# Side-chain swaps in a nanobody modelled against the AP complex sigma subunit

The surface covered by the nanobody comprised an exposed β-strand of the AP complex sigma subunit and the helices on either side, a largely hydrophobic patch with charged margins. The binder's CDR3 paired with the strand through backbone hydrogen bonds, while CDR1, CDR2 and part of the framework lay toward one helix. Nothing was measured here: the structures were predicted, and every judgement of binding was drawn from them.

Target sequence: MIRFILVQNRQGKTRLSKWYVPYDDDEKVHLRGEVHRLVAPRDQSNFVEVGLFFCVCVDANDNELAYLEAIHFFVEVLDTFFDNVCELDLVFNFYKVYAIVDEIFLAGEIEATSKDVILARLEELEKLE

Starting nanobody: EVQLQASGGGLVQAGGSLRLSCAASGSGVSVDAMAWYRQSPGKERELVAKSSDDDTYLADSVKGRFTISNDAAKNTVDLQMNSLKPEDTAVYYCNAEKIKDVGYFHLMRNVWGQGTQVTVSS

Structure prediction before any mutation:
Amino acid sequence: MIRFILVQNRQGKTRLSKWYVPYDDDEKVHLRGEVHRLVAPRDQSNFVEVGLFFCVCVDANDNELAYLEAIHFFVEVLDTFFDNVCELDLVFNFYKVYAIVDEIFLAGEIEATSKDVILARLEELEKLE
Amino acid sequence: EVQLQASGGGLVQAGGSLRLSCAASGSGVSVDAMAWYRQSPGKERELVAKSSDDDTYLADSVKGRFTISNDAAKNTVDLQMNSLKPEDTAVYYCNAEKIKDVGYFHLMRNVWGQGTQVTVSS
Repeated sequence: MIRFILVQNRQGKTRLSKWYVPYDDDEKVHLRGEVHRLVAPRDQSNFVEVGLFFCVCVDANDNELAYLEAIHFFVEVLDTFFDNVCELDLVFNFYKVYAIVDEIFLAGEIEATSKDVILARLEELEKLE
Repeated sequence: EVQLQASGGGLVQAGGSLRLSCAASGSGVSVDAMAWYRQSPGKERELVAKSSDDDTYLADSVKGRFTISNDAAKNTVDLQMNSLKPEDTAVYYCNAEKIKDVGYFHLMRNVWGQGTQVTVSS
């Protein structure tokens, strides 16, 4: 089960947060800070053009590979939808980003879906704008 | 694989003290953070205290009464519970976090110990 998903920039600003466990506001503030403190020093990539850290917190009784594949899939969908996704896409199109999150991680579970299905549904949502 | 062993629960009078202890074990593996959660009947499991990289968190309901300490060399975390109240009655769970990094992707895995009952009588 997924507990939460956070996307943060290098300075620790949260650009996306999904909480699947009922945390108090005080807990959420602490967790956002802790994730940044634990994760930011560990990034050794000099080629990360996105400038974002993608963090998924899970309970450890599940298949680790499935969660890593889901994170990669999430970024792949974002890249395809936004044509090389960047931080500003998350800021200015946050509701579309959250729609993608909800397609992949419904109620804290990984959904068995395809990129084409997700993109088709997002195109339908854009028609309603 | 990381395994957690918790100890120190029991029955205590209101105003009393207990010390919970948790040790993480596993071949060649350290953990990134350790925490104590608790769950009362009919309620969701809640974070009580957490320790990582000399940072600590205490829930508002336990500040001033509980203290968390760790020993990173032994992968242990202790929760000293003072001035206990009946509302502190719960099953207390030790938790450890292990982070796996793949570029800028970070999977934080939570490992849970078996619960230990703490009962505070009035």

Residues were numbered sequentially along each chain, without an antibody numbering scheme. Each mutant was made from, and compared with, the parent sequence, meaning the best design up to that point.

## 1. R109L

R109L, in CDR3, was predicted to strengthen binding. The arginine had touched the target's V58 and formed a salt bridge with its E64; leucine kept only side-chain contact with E64. The ion pair was evidently dispensable, perhaps because a strand beside a hydrophobic surface suited a less polar residue. This mutant became the parent sequence.

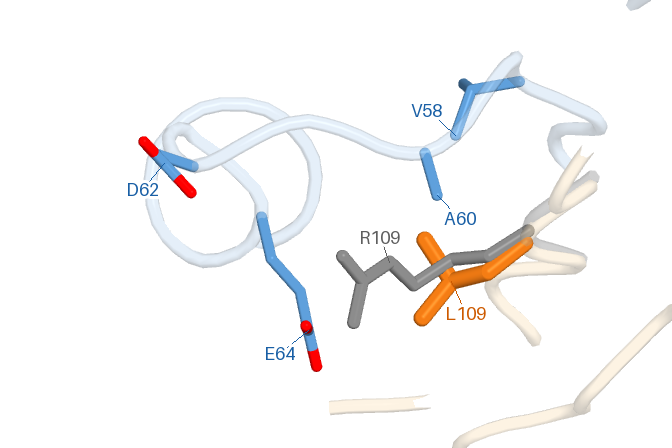
R109L near target V58, A60, D62 and E64, with the old side chain gray, the new one orange and target residues blue. Here and below, any dashes link polar atoms that lie close in one sampled model; only those that persist from model to model count as bonds in the text.

## 2. M108W

With M108W, computed binding went down sharply. Methionine had rested against the target's V35 and C57, and tryptophan extended this to F4, E34, L38 and C55 while keeping the backbone pairing. The added contacts did not explain the loss, though the rigid indole may have crowded the space between strand and helix.

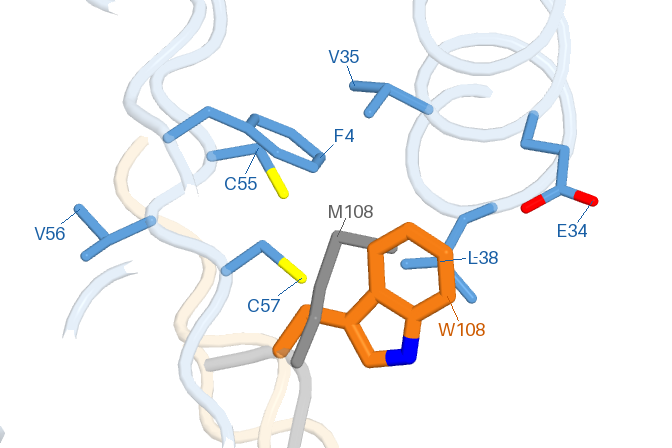
M108W among target F4, E34, V35, L38 and C55 to C57.

## 3. D101Y and Y104V

The mutant carrying D101Y and Y104V was predicted to bind more weakly. Y101 traded a salt bridge to the target's R42 for hydrogen bonds to R42 and the L38 backbone. V104 preserved backbone pairing with target F54 but lost the ring's contacts with F47, V50 and F54. Uncovering that hydrophobic patch was a plausible cost, although neither swap was tested alone.

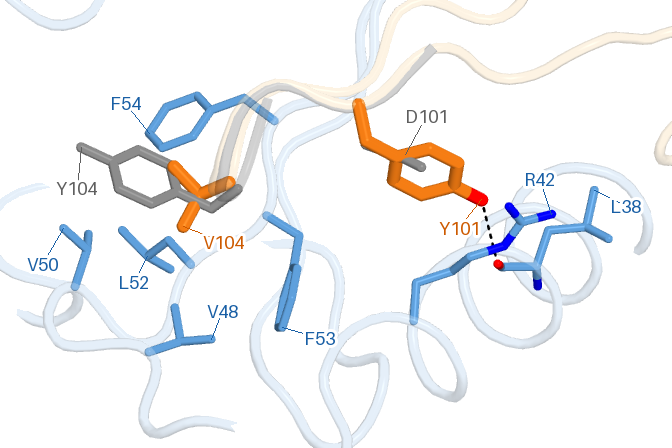
D101Y and Y104V with target L38, R42, V50 and F54.

## 4. D32E, Y57D and L109K

Combining D32E, Y57D and L109K greatly reduced predicted binding, and the complex could not be modelled reliably. In the parent sequence, these positions had engaged the target's R42, H30 and E64, respectively. With no trustworthy new contacts to inspect, the loss could not be assigned to any one swap.

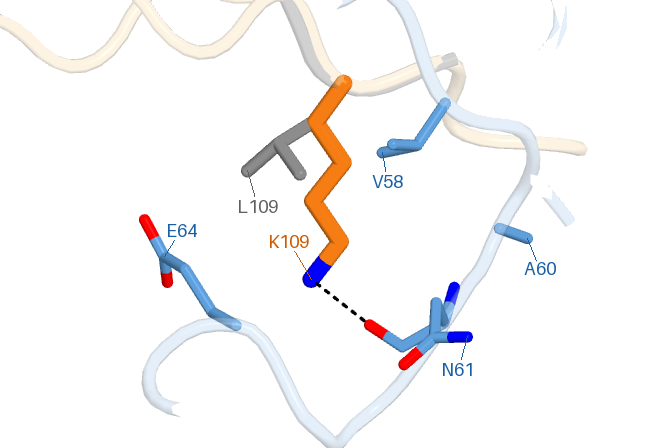
L109K beside target V58, A60, N61 and E64.

## 5. D32Y

Predicted binding was reduced by D32Y in CDR1. Tyrosine leaned against the target's L38 in place of the aspartate's salt bridge to R42, and the binder's Y104 lost contact with target V50. A small polar residue may have fitted this charged margin better than a bulky ring.

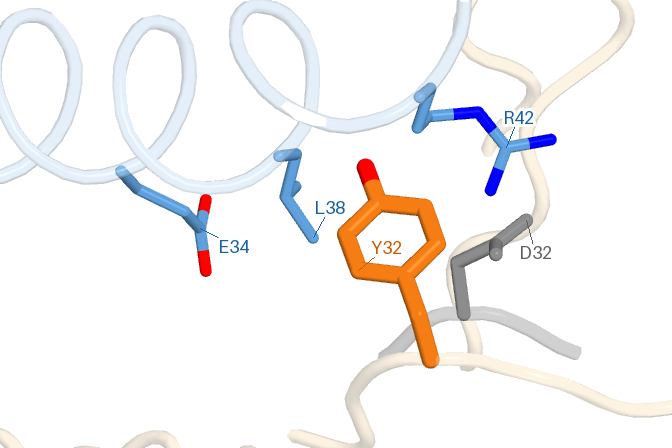
D32Y near target E34, L38 and R42.

## 6. L107K

L107K was predicted to weaken binding severely, leaving no dependable placement of the nanobody. Leucine had occupied a groove formed by the target's V56, V58, E64, Y67 and L68. Burying a charge among these mostly nonpolar side chains was probably too costly, even with E64 nearby.

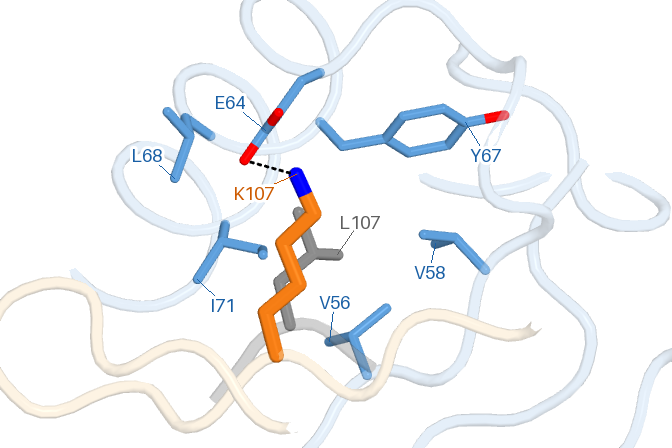
L107K amid target V56, V58, E64, Y67, L68 and I71.

## 7. Y57G, K100A and V111F

Y57G, K100A and V111F together left predicted binding essentially unchanged. G57 gave up contact with the target's H30, and A100 lost the salt bridge to target E64, whereas F111 settled against A60 and E64. The nanobody shifted, and its K98 took over the pairing with E64. Gains and losses may have cancelled, and the parent sequence was retained.

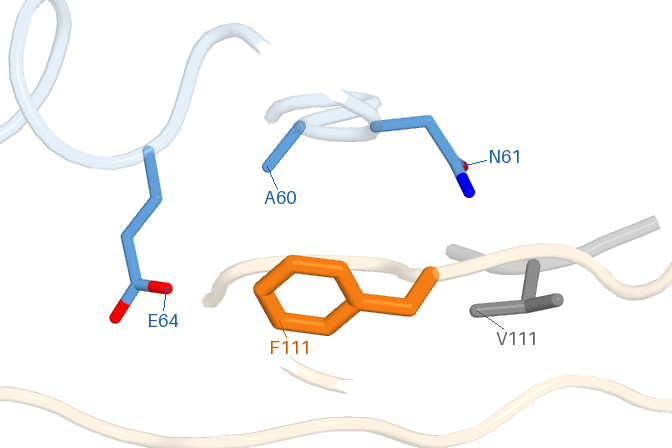
V111F beside target A60, N61 and E64.

## 8. D32N and K50R

Computed binding stayed about level with D32N and K50R. N32 lost the salt bridge and merely grazed the target's L38 and R42. In CDR2, R50 kept the lysine's ion pair with target E34 and added a hydrogen bond to H30. The charge at position 32 thus seemed expendable, unless the arginine compensated for it. Neither swap was kept.

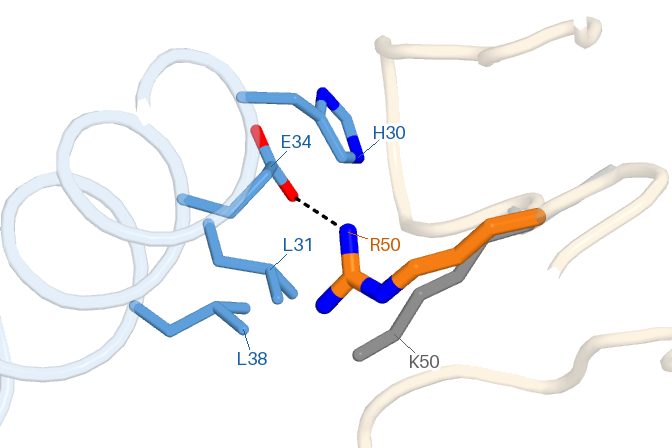
K50R near target H30, L31, E34 and L38.

## 9. E97W and M108I

The mutant with E97W and M108I was predicted to bind more tightly. The binder's E97 had sat close to the like-charged target E34; tryptophan removed that apparent repulsion and spread over F4, L31, E34, V35 and L38. I108 kept the methionine's contacts and also reached target F4. Together they appeared to fill the hydrophobic space between helix and sheet, although their shares could not be separated. Both entered the parent sequence.

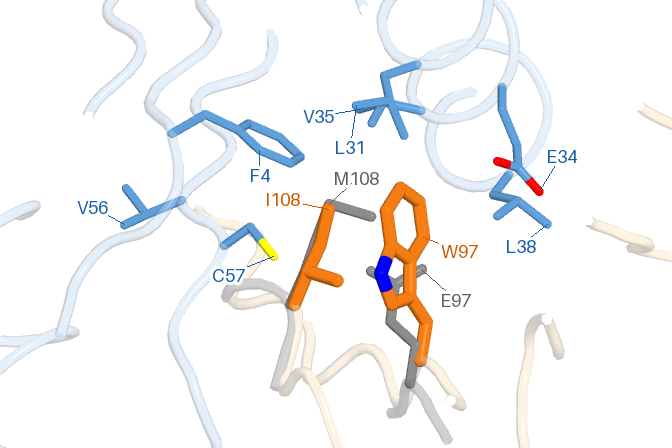
E97W and M108I against target F4, L31, E34, V35, L38 and C57.

## 10. N110D

N110D made no appreciable difference to predicted binding. Aspartate maintained the backbone pairing with the target's V58 and A60 and gained a salt bridge to R3, but hydrogen bonds from binder positions 110 and 112 to target D59 disappeared. The exchange seemed roughly even and was not adopted.

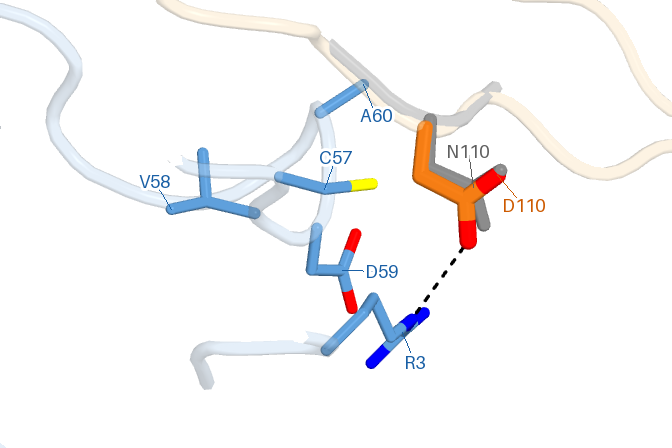
N110D with target R3 and C57 to A60.

## 11. L109I

Predicted binding was unchanged by L109I. Like leucine, isoleucine lay against the target's E64, and it also touched A60. The position apparently accepted either branched aliphatic shape, and leucine remained.

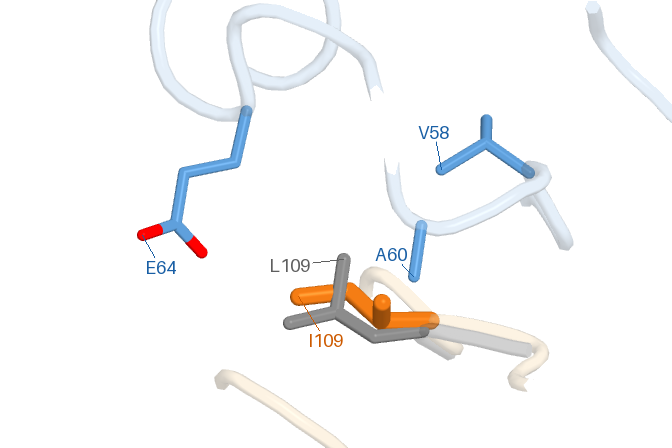
L109I beside target V58, A60 and E64.

## 12. D55A, W97V and I108R

D55A, W97V and I108R sent computed binding steeply down. A55 lost the salt bridge to the target's R37, and V97 only brushed the helix that tryptophan had covered. R108 formed an ion pair with target E34 but lost V35. Emptying a hydrophobic pocket while introducing a charge probably hurt, though the CDR2 swap may also have contributed.

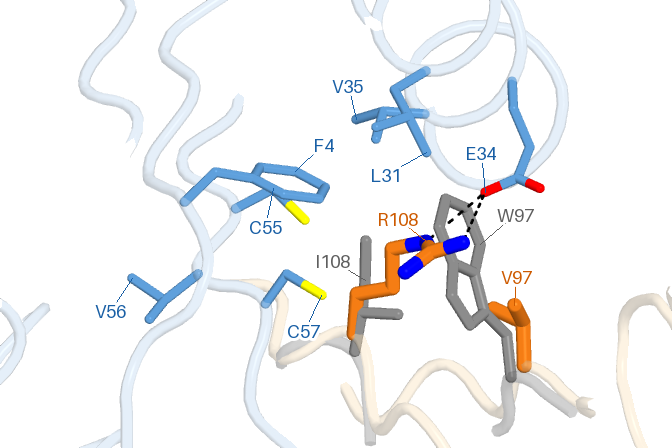
W97V and I108R among target F4, L31, E34, V35 and C57.

## 13. D54N, Y104K and L107F

The combination of D54N, Y104K and L107F was predicted to weaken binding. Binder position 54 had no persistent contact before or after. K104 lost the tyrosine's contacts with target V50 and V75 and its backbone pairing with F54. F107 stayed in the groove, gaining target Y67 but losing V56 and E64. Either CDR3 swap could have been responsible.

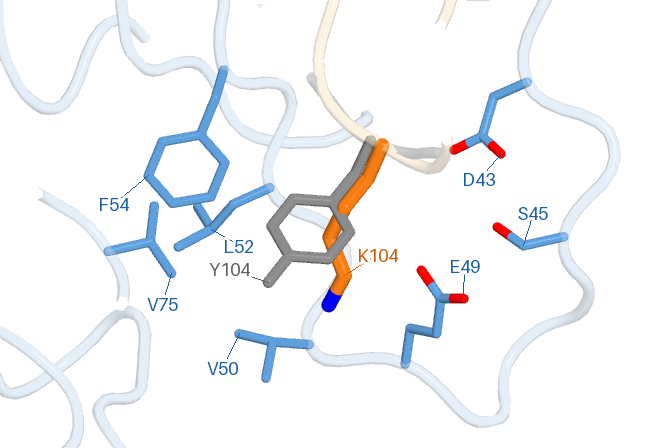
Y104K near target E49, V50, F54 and V75.

## 14. F105D and I108L

With F105D and I108L, the nanobody was predicted to bind far more weakly. Phenylalanine had nestled among the target's F54, I71, H72 and V75, of which aspartate touched only I71. L108 kept the backbone pairing but exchanged target F4 for V56. The carboxylate in a largely nonpolar pocket was the likelier cause, though it was not isolated.

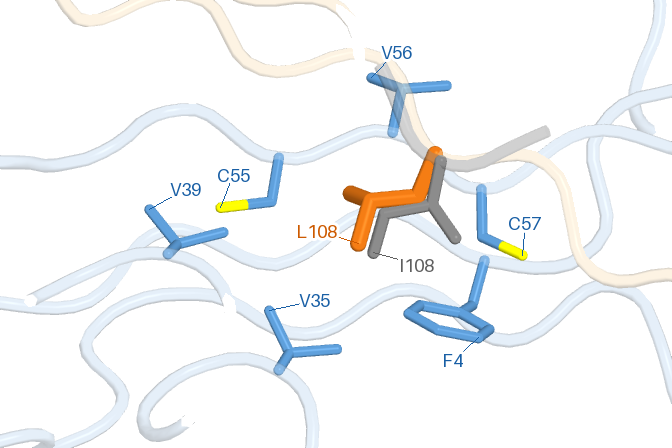
I108L among target F4, V35, V39, V56 and C57.

## 15. I99Y, D101Y and L107Y

Predicted binding was reduced by I99Y, D101Y and L107Y. Y99 added contact with the target's V39 but lost a backbone hydrogen bond to R42, Y101 left R42 for E87, and Y107 reached I71 in place of E64. The nanobody moved, and its Y104 no longer paired with target F54. The added bulk may have displaced the loop.

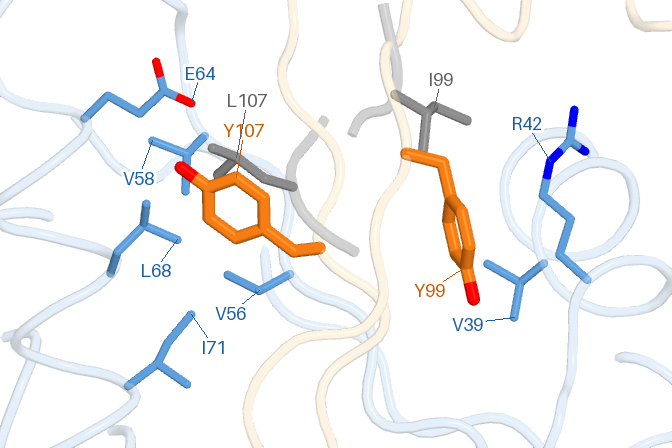
I99Y and L107Y with target V39, R42, V56, V58, L68 and I71.

## 16. D54S

D54S, in CDR2, left computed binding much as it was. Neither aspartate nor serine touched the target consistently, which fitted a peripheral position, and the few contacts lost elsewhere had no evident effect. The swap was not kept.

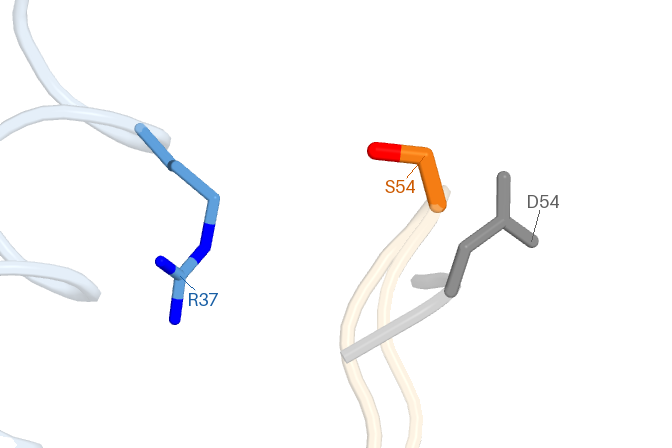
D54S near target R37.

## 17. N110T

The N110T mutant was predicted to bind about as well as the parent sequence, which was retained. Threonine lost the target's C57 and D59 but hydrogen-bonded to the V58 backbone. Main-chain pairing with V58 and A60 persisted, as it had with aspartate, and probably mattered more than the choice of small polar side chain.

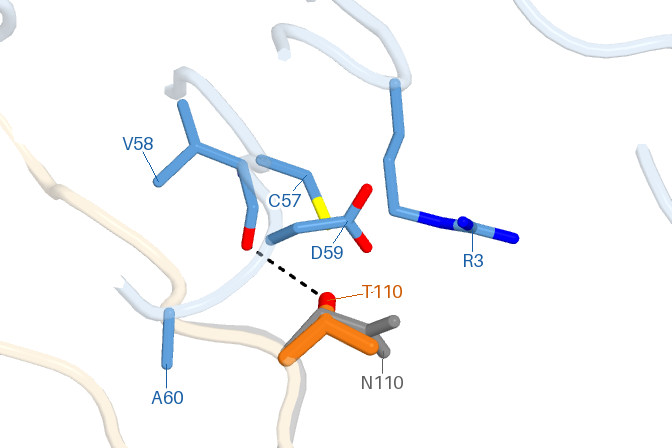
N110T with target R3 and C57 to A60.

## 18. D101S, H106Y and N110D

Predicted binding was improved by D101S, H106Y and N110D. S101 relinquished the salt bridge to the target's R42, and D110 again paired with R3. Y106 kept the histidine's backbone bonds and its contacts with target V39, F53 and C55, while losing D43. A larger ring may have suited that nonpolar site, but the contacts gave no clear explanation. N110D had been neutral alone, which pointed to the other swaps or to the combination. All three were carried forward.

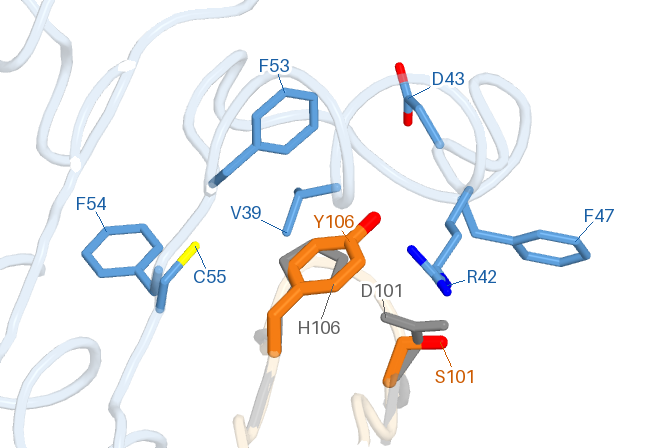
D101S and H106Y near target V39, R42, D43, F53 and C55.

## The resulting design

The best design combined E97W, D101S, H106Y, M108I, R109L and N110D, all in CDR3. It was predicted to bind much more tightly than the starting nanobody, and its interface was modelled with confidence.

Final nanobody: EVQLQASGGGLVQAGGSLRLSCAASGSGVSVDAMAWYRQSPGKERELVAKSSDDDTYLADSVKGRFTISNDAAKNTVDLQMNSLKPEDTAVYYCNAWKIKSVGYFYLILDVWGQGTQVTVSS

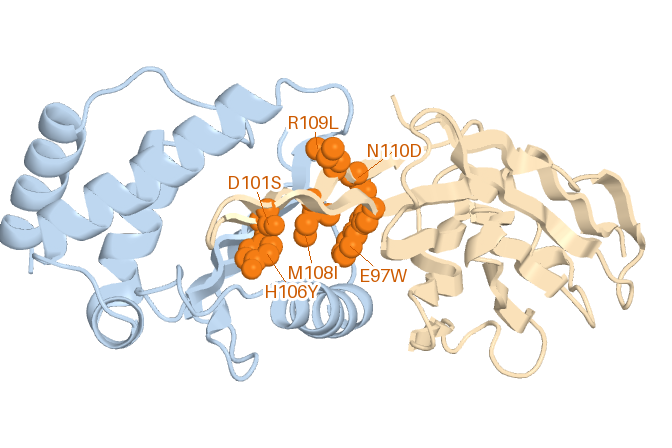
The final complex, with the target pale blue, the binder pale orange and the side chains that differ from the start as orange spheres.

## What the target asked of a binder

The predictions favored a CDR3 whose backbone, at positions 104, 106, 108 and 110, paired with the target from F54 to A60, with hydrophobic side chains on both faces. On one face, the binder's F105 and L107 filled the groove along target L68 to V75, with aromatic Y104 covering V50 and F54. On the other, its W97, I108 and Y106 covered the region around target F4, V35 and V39. Leucine or isoleucine suited position 109, and small polar residues suited 110.

Predicted losses argued against lysine at 107, tryptophan at 108 and tyrosine at 32. Combined swaps also cautioned, less conclusively, against charges at 104, 105 and 108, shrinking 97 or 104, and adding several large rings at once. Salt bridges to the target's E34, R37, R42 and E64 remained around the rim, but several individual ion pairs could be surrendered in mutants with equal or better predicted binding. Overall, the models favored a well-fitted nonpolar core over additional charge pairs or sheer bulk.